The target was an acyl carrier protein from Burkholderia, possibly a single domain of the full protein. Its site was mostly helical, with exposed hydrophobic side chains bordered by acidic residues and short loops, and the binder was a nanobody (VHH). Every structure and outcome here came from computational prediction, and no binding was measured at the bench.

Target sequence: MSNQSILEKVQIIVAHALDVAATDVSPEKSFRRDFRADSLDSVEIIMAIEDEFGIEFDQDTAARIDTVGELVAAIEQVQAPKCDASA

Starting nanobody: EVQLAESGGGLVEPGGSLRLSCAASGRDFRLYEMGWGRQAPGKQRELVATIHIDGSAHYVDSVKGRFTISRDNAKNTVYLQMNSLKPEDTAVYYCNAVKLLEGGGIELSWGQGTQVTVSS

Predicted structure:
């Protein structure tokens, strides 16, 4: 059983994609401003996150994700546990 | 927003060639970084090739020397020439378009995919 938080998983993925230390990937950091991520880095991160969590971000969500914390929040929103089984 | 349509996939023997095309609809095609990703059965998606706005290209090591990405801004089309195909190249190939947005996020679009099967 993994007790790894969404943030911890995101840190590993982002650190690998950007070739930085996972401890440098804190919630307030901006992919563009702090890590200088380009468009390829951004696609790789989004793709890896979607595959890891089994989710798909829509365009409005992808357009609003600038920081690590915003990425974590977007994942949490898609995975919210109040899913209605009769839906 | 950009919509993408892939074509050119099919069944081919090892050592063969295929050329994939990706037609983009929408305006300002030349402002997008374009690329191809693929997903083989039971595997995660991987980026395969990317072509930048300035025309420079980047490839994953497993396809270097075999695949060539190109773009035609006048036709809003990206191509992937695949030579010396191997069974390991069998996957659904997806076109993507990405643009960095002023606010820090991205505009990212994927096509529906085209199946490439390399089998003897």
């Amino acid at each position: 059983m993994s007790n790894q938080s969404i943030l911890e998983k995101v840190q590993i993925i982002v650190a690998h994609a950007l070739d930085v230390a996972a401890t440098d990937v804190s919630p307030e950091k901006s992919f563009r401003r702090d890590f200088r991520a380009d468009s390829l880095d951004s696609v790789e991160i989004i793709m890896a996150i979607e595959d890891e969590f089994g989710i798909e971000f829509d365009q409005d969500t992808a357009a609003r994700i600038d920081t690590v914390g915003e990425l974590v929040a977007a994942i949490e929103q898609v995975q919210a546990p109040k899913c209605d089984a009769s839906a | 927003e950009v919509q993408l349509a892939e074509s050119g996939g099919g069944l081919v023997e090892p050592g063969g060639s295929l050329r994939l095309s990706c037609a983009a609809s929408g305006r300002d095609f030349r402002l997008y970084e374009m690329g191809w990703g693929r997903q083989a059965p039971g595997k995660q998606r991987e980026l395969v090739a990317t072509i930048h706005i300035d025309g420079s290209a980047h490839y994953v090591d497993s396809v270097k020397g075999r695949f060539t990405i190109s773009r035609d801004n006048a036709k809003n089309t990206v191509y992937l020439q695949m030579n010396s195909l191997k069974p390991e190249d069998t996957a659904v190939y997806y076109c993507n378009a990405v643009k960095l947005l002023e606010g820090g996020g991205i505009e990212l679009s994927w096509g529906q995919g085209t199946q490439v099967t390399v089998s003897s």

Numbering runs sequentially along each chain and follows no antibody scheme. In the starting model, nanobody framework residues R45, L47 and W110 gathered around the target's M47, with R45 also forming salt bridges to target E50 and D51. CDR3 stretched across target R32, S39, S42, V43, I46, Q59, A62 and A63. Each swap below was made in the nanobody and compared with the baseline, meaning the best design up to that point.

The first trial was E33T in CDR1, which outperformed the starting design in silico. Glutamate had only rested against the target's S39, whereas threonine kept that contact and added a hydrogen bond. A short side chain with a hydroxyl probably suited the small, polar serine, and shedding a negative charge near an acidic target may also have helped. E33T became part of the baseline.

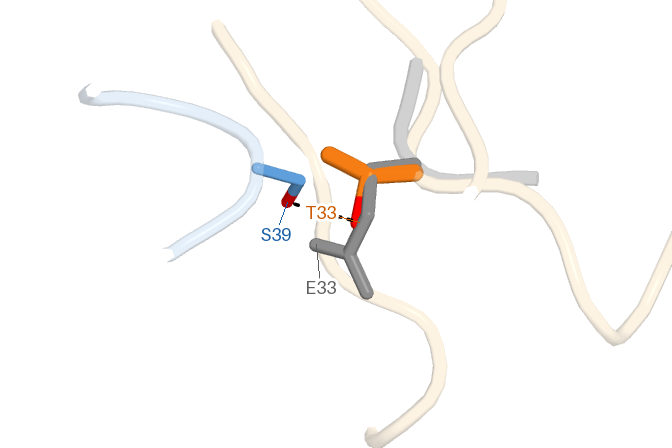
E33T beside target S39, with the old side chain in gray, the new one in orange and target residues in blue. Here and below, any dashes link polar atoms that lie close in one sampled model; the text follows the consensus of the predictions, so the two can differ.

L101Y, in CDR3, underperformed that baseline in silico. Like leucine, the tyrosine hydrogen-bonded to target R32 through its backbone and lay against target A63. The larger ring gained no new partner, and the contacts did not explain the decline.

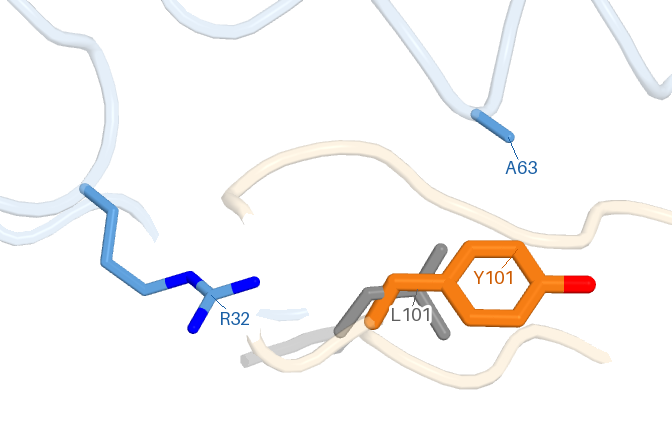
L101Y with target R32 and A63.

Next came G105A, also in CDR3, and it underperformed by a wide margin in silico. In the baseline, this glycine only grazed target R32, A62, A63, I65 and D66, yet with alanine the model could not place the nanobody with confidence. Glycine can adopt backbone angles that other residues find costly, so the loop's shape may have depended on it.

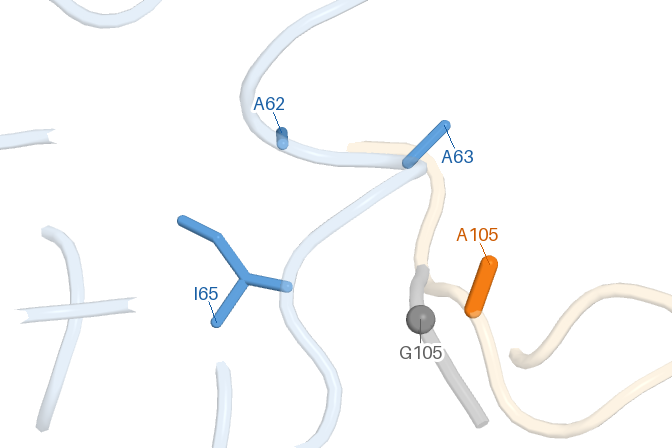
G105A near target A62, A63 and I65.

Back in CDR1, T33L underperformed in silico. Leucine still touched the target's S39 and also reached its L40, but had no hydroxyl for the hydrogen bond to the serine. The extra hydrophobic contact apparently did not make up for that, and threonine stayed.

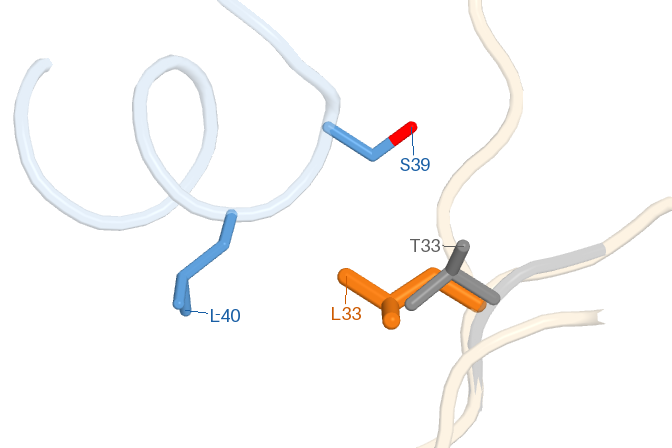
T33L with target S39 and L40.

The triple swap T33Q/G104W/G105W heavily underperformed in silico. It replaced the threonine bonded to target S39 and put the largest side chain on two CDR3 glycines that had skimmed the target around R32, I65 and D66. No reliable binding arrangement emerged. Crowding in the loop was a plausible cause, but the three swaps could not be separated.

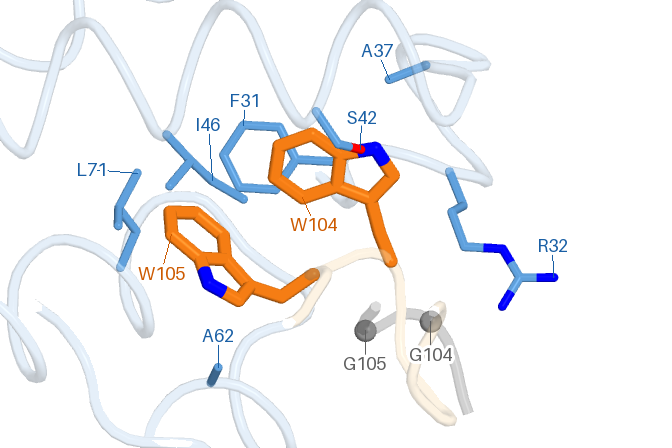
G104W and G105W with target F31, R32, A37, S42, I46, A62 and L71.

With H52Q in CDR2, the design ran about level with the baseline in silico. Histidine had been at the fringe of target S39, and glutamine was similarly marginal to target D38. Neither engaged the surface much, which fitted the lack of change, so histidine was retained.

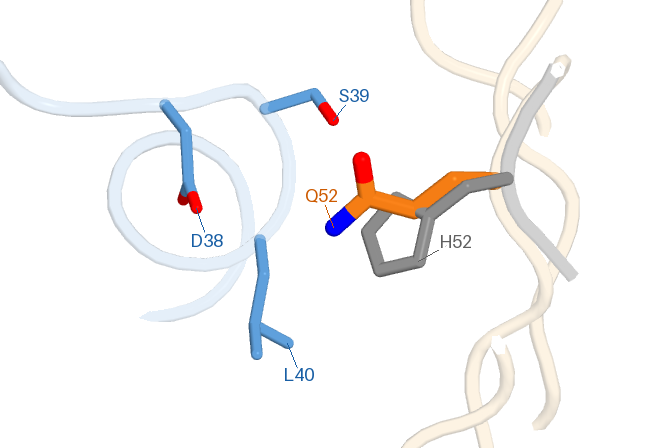
H52Q near target D38, S39 and L40.

G104D underperformed in silico. The glycine had made only glancing contact with target R32, I65 and D66. Aspartate formed a backbone hydrogen bond to R32, but its side chain pressed against D66, bringing two negative charges together. That repulsion, perhaps along with lost loop flexibility, seemed to outweigh the bond.

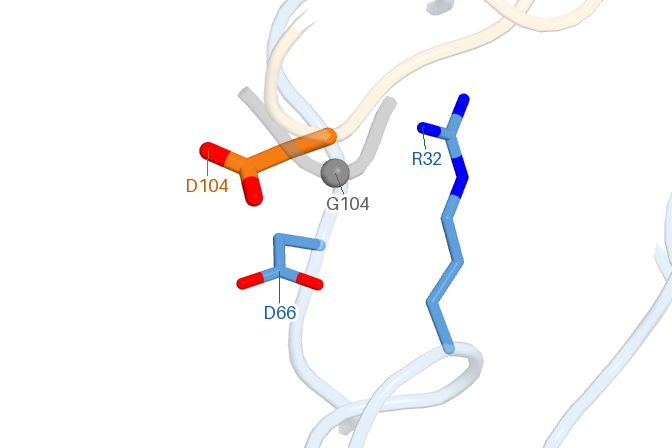
G104D with target R32 and D66.

The next trial combined G103N/E107S/L108T in CDR3 and underperformed in silico. N103 gained a hydrogen bond to the backbone of target A63, while S107 had no lasting contact where glutamate had brushed target Q59. T108 kept the backbone bond to Q59 but lost leucine's packing on target I46.

Contacts shifted elsewhere too: the nanobody's T33 lost its hydrogen bond to target S39, and target L40 was now met by nanobody T33 and T50 in place of H58. Giving up a hydrophobic contact and unsettling CDR1 could both have hurt, though no single swap could be blamed.

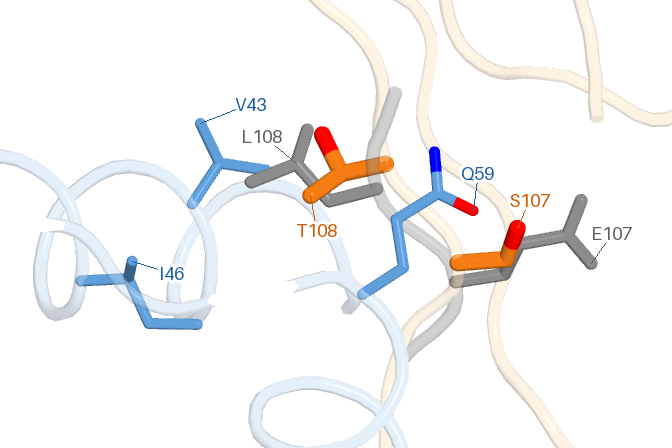
L108T and E107S with target V43, I46 and Q59.

V98T/G104Q/G105W also underperformed in silico. Valine had sat against target S39 and V43, which the more polar threonine hardly reached. Q104 leaned on target A63 and R64. W105 nestled among target F31, S42, I45, I46, I65 and L71, making a hydrogen bond to S42 and a backbone pairing with I65.

Meanwhile, the nanobody's T33 lost its bond to target S39, its I106 lost the backbone pairing with target A62, and its E1 came close to the like-charged target D60. A large residue could therefore be modelled at position 105, but apparently within a rearranged interface that gave up existing interactions.

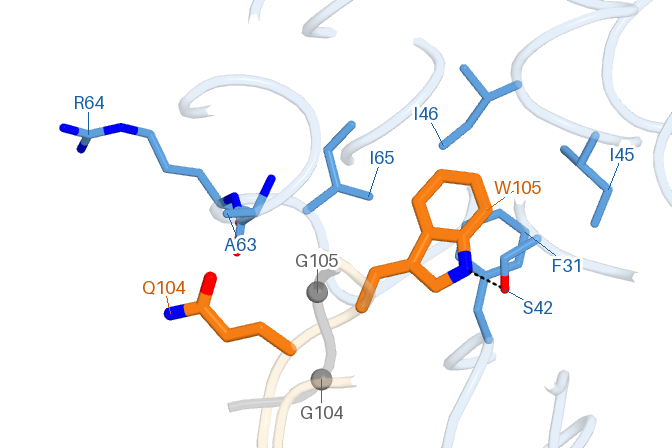
G105W and G104Q with target F31, S42, I45, I46, A63, R64 and I65.

Substituting T33F made the design underperform sharply in silico. Phenylalanine touched target S39 without hydrogen-bonding to it, and the nanobody's L100 came away from target R32. Glutamate, leucine and phenylalanine had all lacked threonine's bond, and the bulky ring may have added a further cost by displacing CDR3.

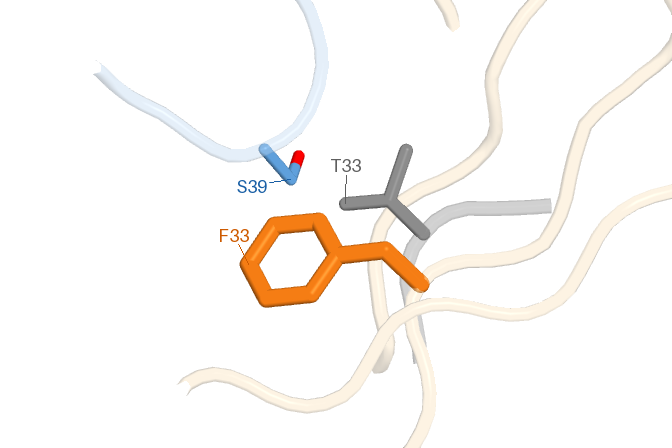
T33F beside target S39.

L101F/G105A/I106V underperformed badly in silico. In the baseline, L101 had held target R32 and A63, while I106 touched target S42 and paired with the backbone of A62 and A63. The variant gave no trustworthy pose to compare with these. G105A had done the same alone, so this trial said little about the other two swaps.

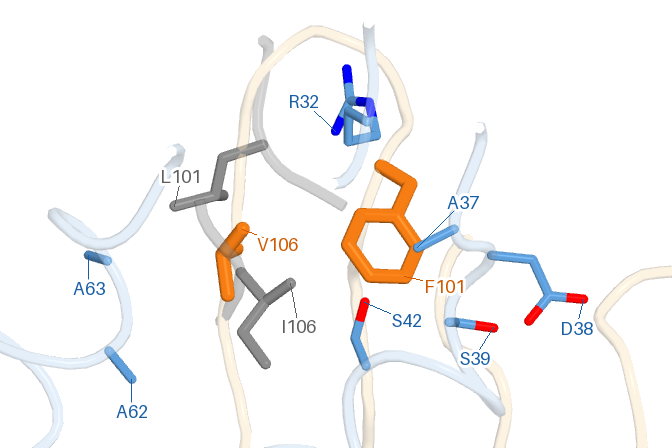
I106V and L101F laid onto the earlier design's pose, with target R32, A37, D38, S39, S42, A62 and A63.

H52Y/I106L/E107H outperformed the baseline in silico. Where histidine had scarcely reached the target, Y52 hydrogen-bonded to target D38 and packed against both D38 and L40, and the nanobody's T50 also picked up L40. L106 preserved isoleucine's contact with target S42 and its backbone bonds to A62 and A63. H107 remained peripheral, near target Q59 and A63.

Tyrosine made the most visible difference, with a ring to cover leucine and a hydroxyl to donate to aspartate, although this trial alone could not assign the credit. All three swaps joined E33T in the new baseline.

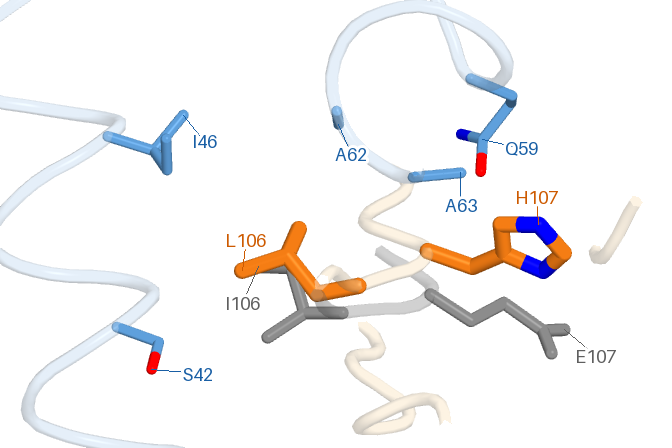
I106L and E107H with target S42, I46, Q59, A62 and A63.

On that background, L106W underperformed in silico. Tryptophan reached target I46, A62 and I65, but gave up the contact with S42 and the backbone bond to A63, keeping only the one to A62. The ring probably pushed this stretch of CDR3 out of its close fit with the target backbone.

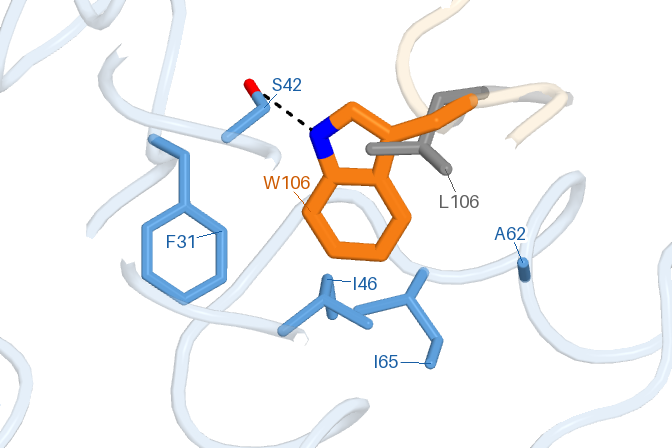
L106W with target F31, S42, I46, A62 and I65.

G104D was tried again, and this time it underperformed by a large margin in silico. In the new baseline, the glycine already made a backbone hydrogen bond to target R32. Aspartate lost that bond and again sat against the negatively charged target D66. The same repulsion, now with a bond lost instead of gained, could explain the steeper drop.

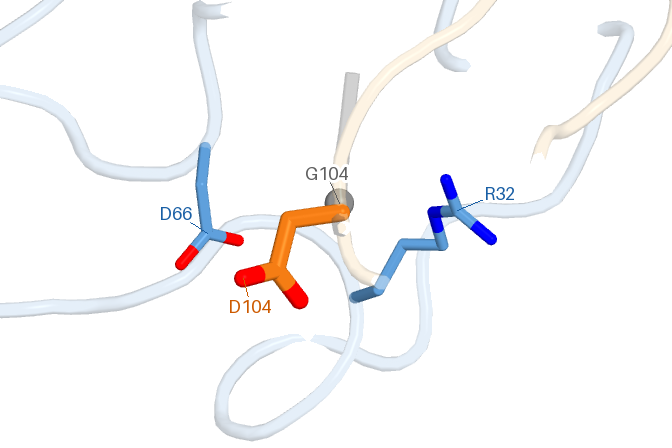
G104D in the updated baseline, with target R32 and D66.

L100P, in CDR3, strongly underperformed in silico. Leucine had spanned target R32, D38 and S39, while proline reached only R32. Proline also restricts the backbone, so besides uncovering two target residues it may have strained the loop just before L101.

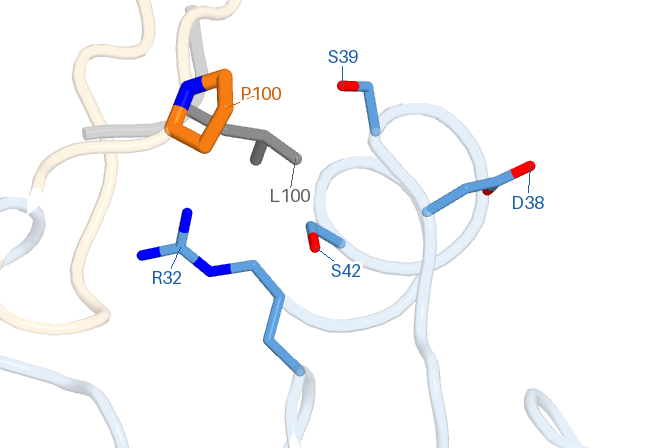
L100P with target R32, D38, S39 and S42.

In CDR2, Y52Q underperformed in silico. Tyrosine's hydrogen bond to target D38 and its packing on D38 and L40 disappeared, and glutamine found no consistent partner. Since glutamine had earlier been about equal to histidine, this supported the idea that tyrosine contributed to the gain from H52Y/I106L/E107H.

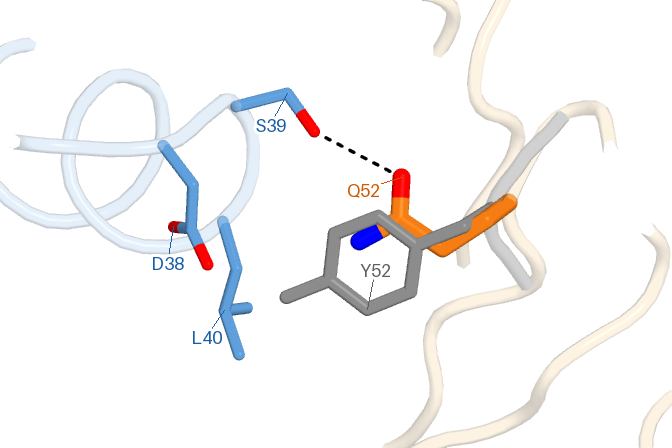
Y52Q with target D38, S39 and L40.

S109Y, at the end of CDR3, roughly matched the baseline in silico. Serine had only just reached target Q59, and tyrosine packed against it. Extra contact with a polar residue at the rim seemed to be worth little, and the swap was not carried forward.

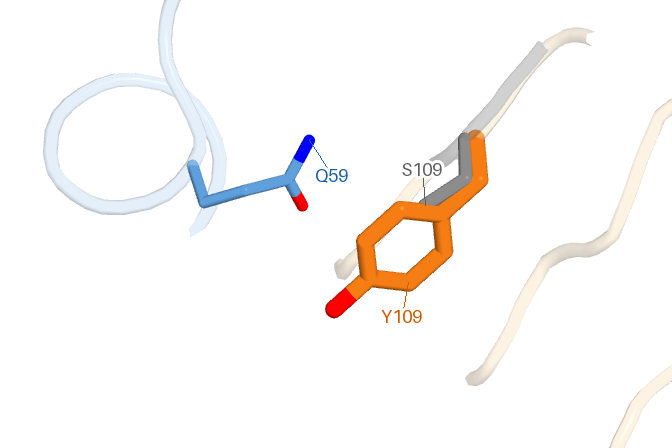
S109Y beside target Q59.

Y52I underperformed markedly in silico. Isoleucine lost the interactions with target D38 and L40 and merely brushed S39, while the nanobody's framework Q44 lost contact with target D51. Hydrophobic character alone was evidently not enough. Taken with histidine and glutamine, this suggested that the position needed tyrosine's combination of reach, ring and hydroxyl.

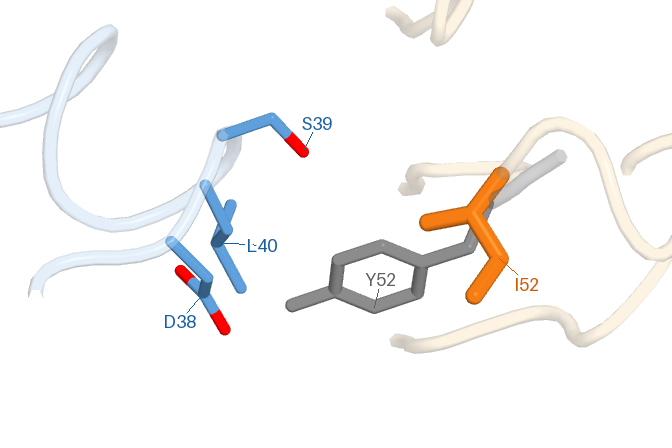
Y52I with target D38, S39 and L40.

The best design overall carried E33T/H52Y/I106L/E107H. It far outperformed the starting nanobody in silico, and its interface was predicted with confidence.

Final nanobody: EVQLAESGGGLVEPGGSLRLSCAASGRDFRLYTMGWGRQAPGKQRELVATIYIDGSAHYVDSVKGRFTISRDNAKNTVYLQMNSLKPEDTAVYYCNAVKLLEGGGLHLSWGQGTQVTVSS

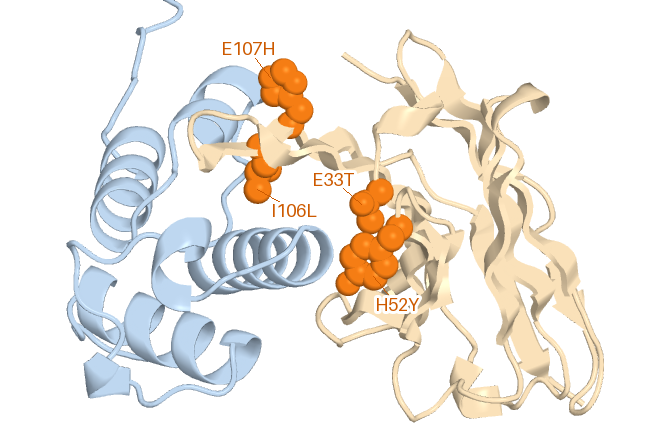
The final complex, with the target in pale blue, the nanobody in pale orange and the side chains that differ from the start as orange spheres.

For this target, the predictions favored well-placed hydroxyls around its D38, S39 and L40: a small threonine at nanobody position 33 to bond with S39, and a tyrosine at 52 to bond with D38 while covering L40. In CDR3 they favored medium-sized aliphatic residues. Nanobody V98 and L108 covered target V43 and I46, L100 spanned target R32, D38 and S39, and L101 met target R32 and A63. Leucine or isoleucine at 106 preserved the backbone pairing with target A62 and A63, and glycines at 104 and 105 let the loop's backbone reach target R32. Framework R45, L47 and W110 held the target's M47, with R45 answering its acidic E50 and D51, though these positions were never varied.

The predictions disfavored larger hydrophobic residues at nanobody position 33, glutamine or isoleucine in place of Y52, proline at 100, and aromatic rings at 101 or 106. Every design that replaced G104 or G105 also fell behind, including those with an aspartate facing target D66. Added bulk tended to help little or to hurt when it displaced existing hydrogen bonds, so the models favored new contacts that left those bonds intact.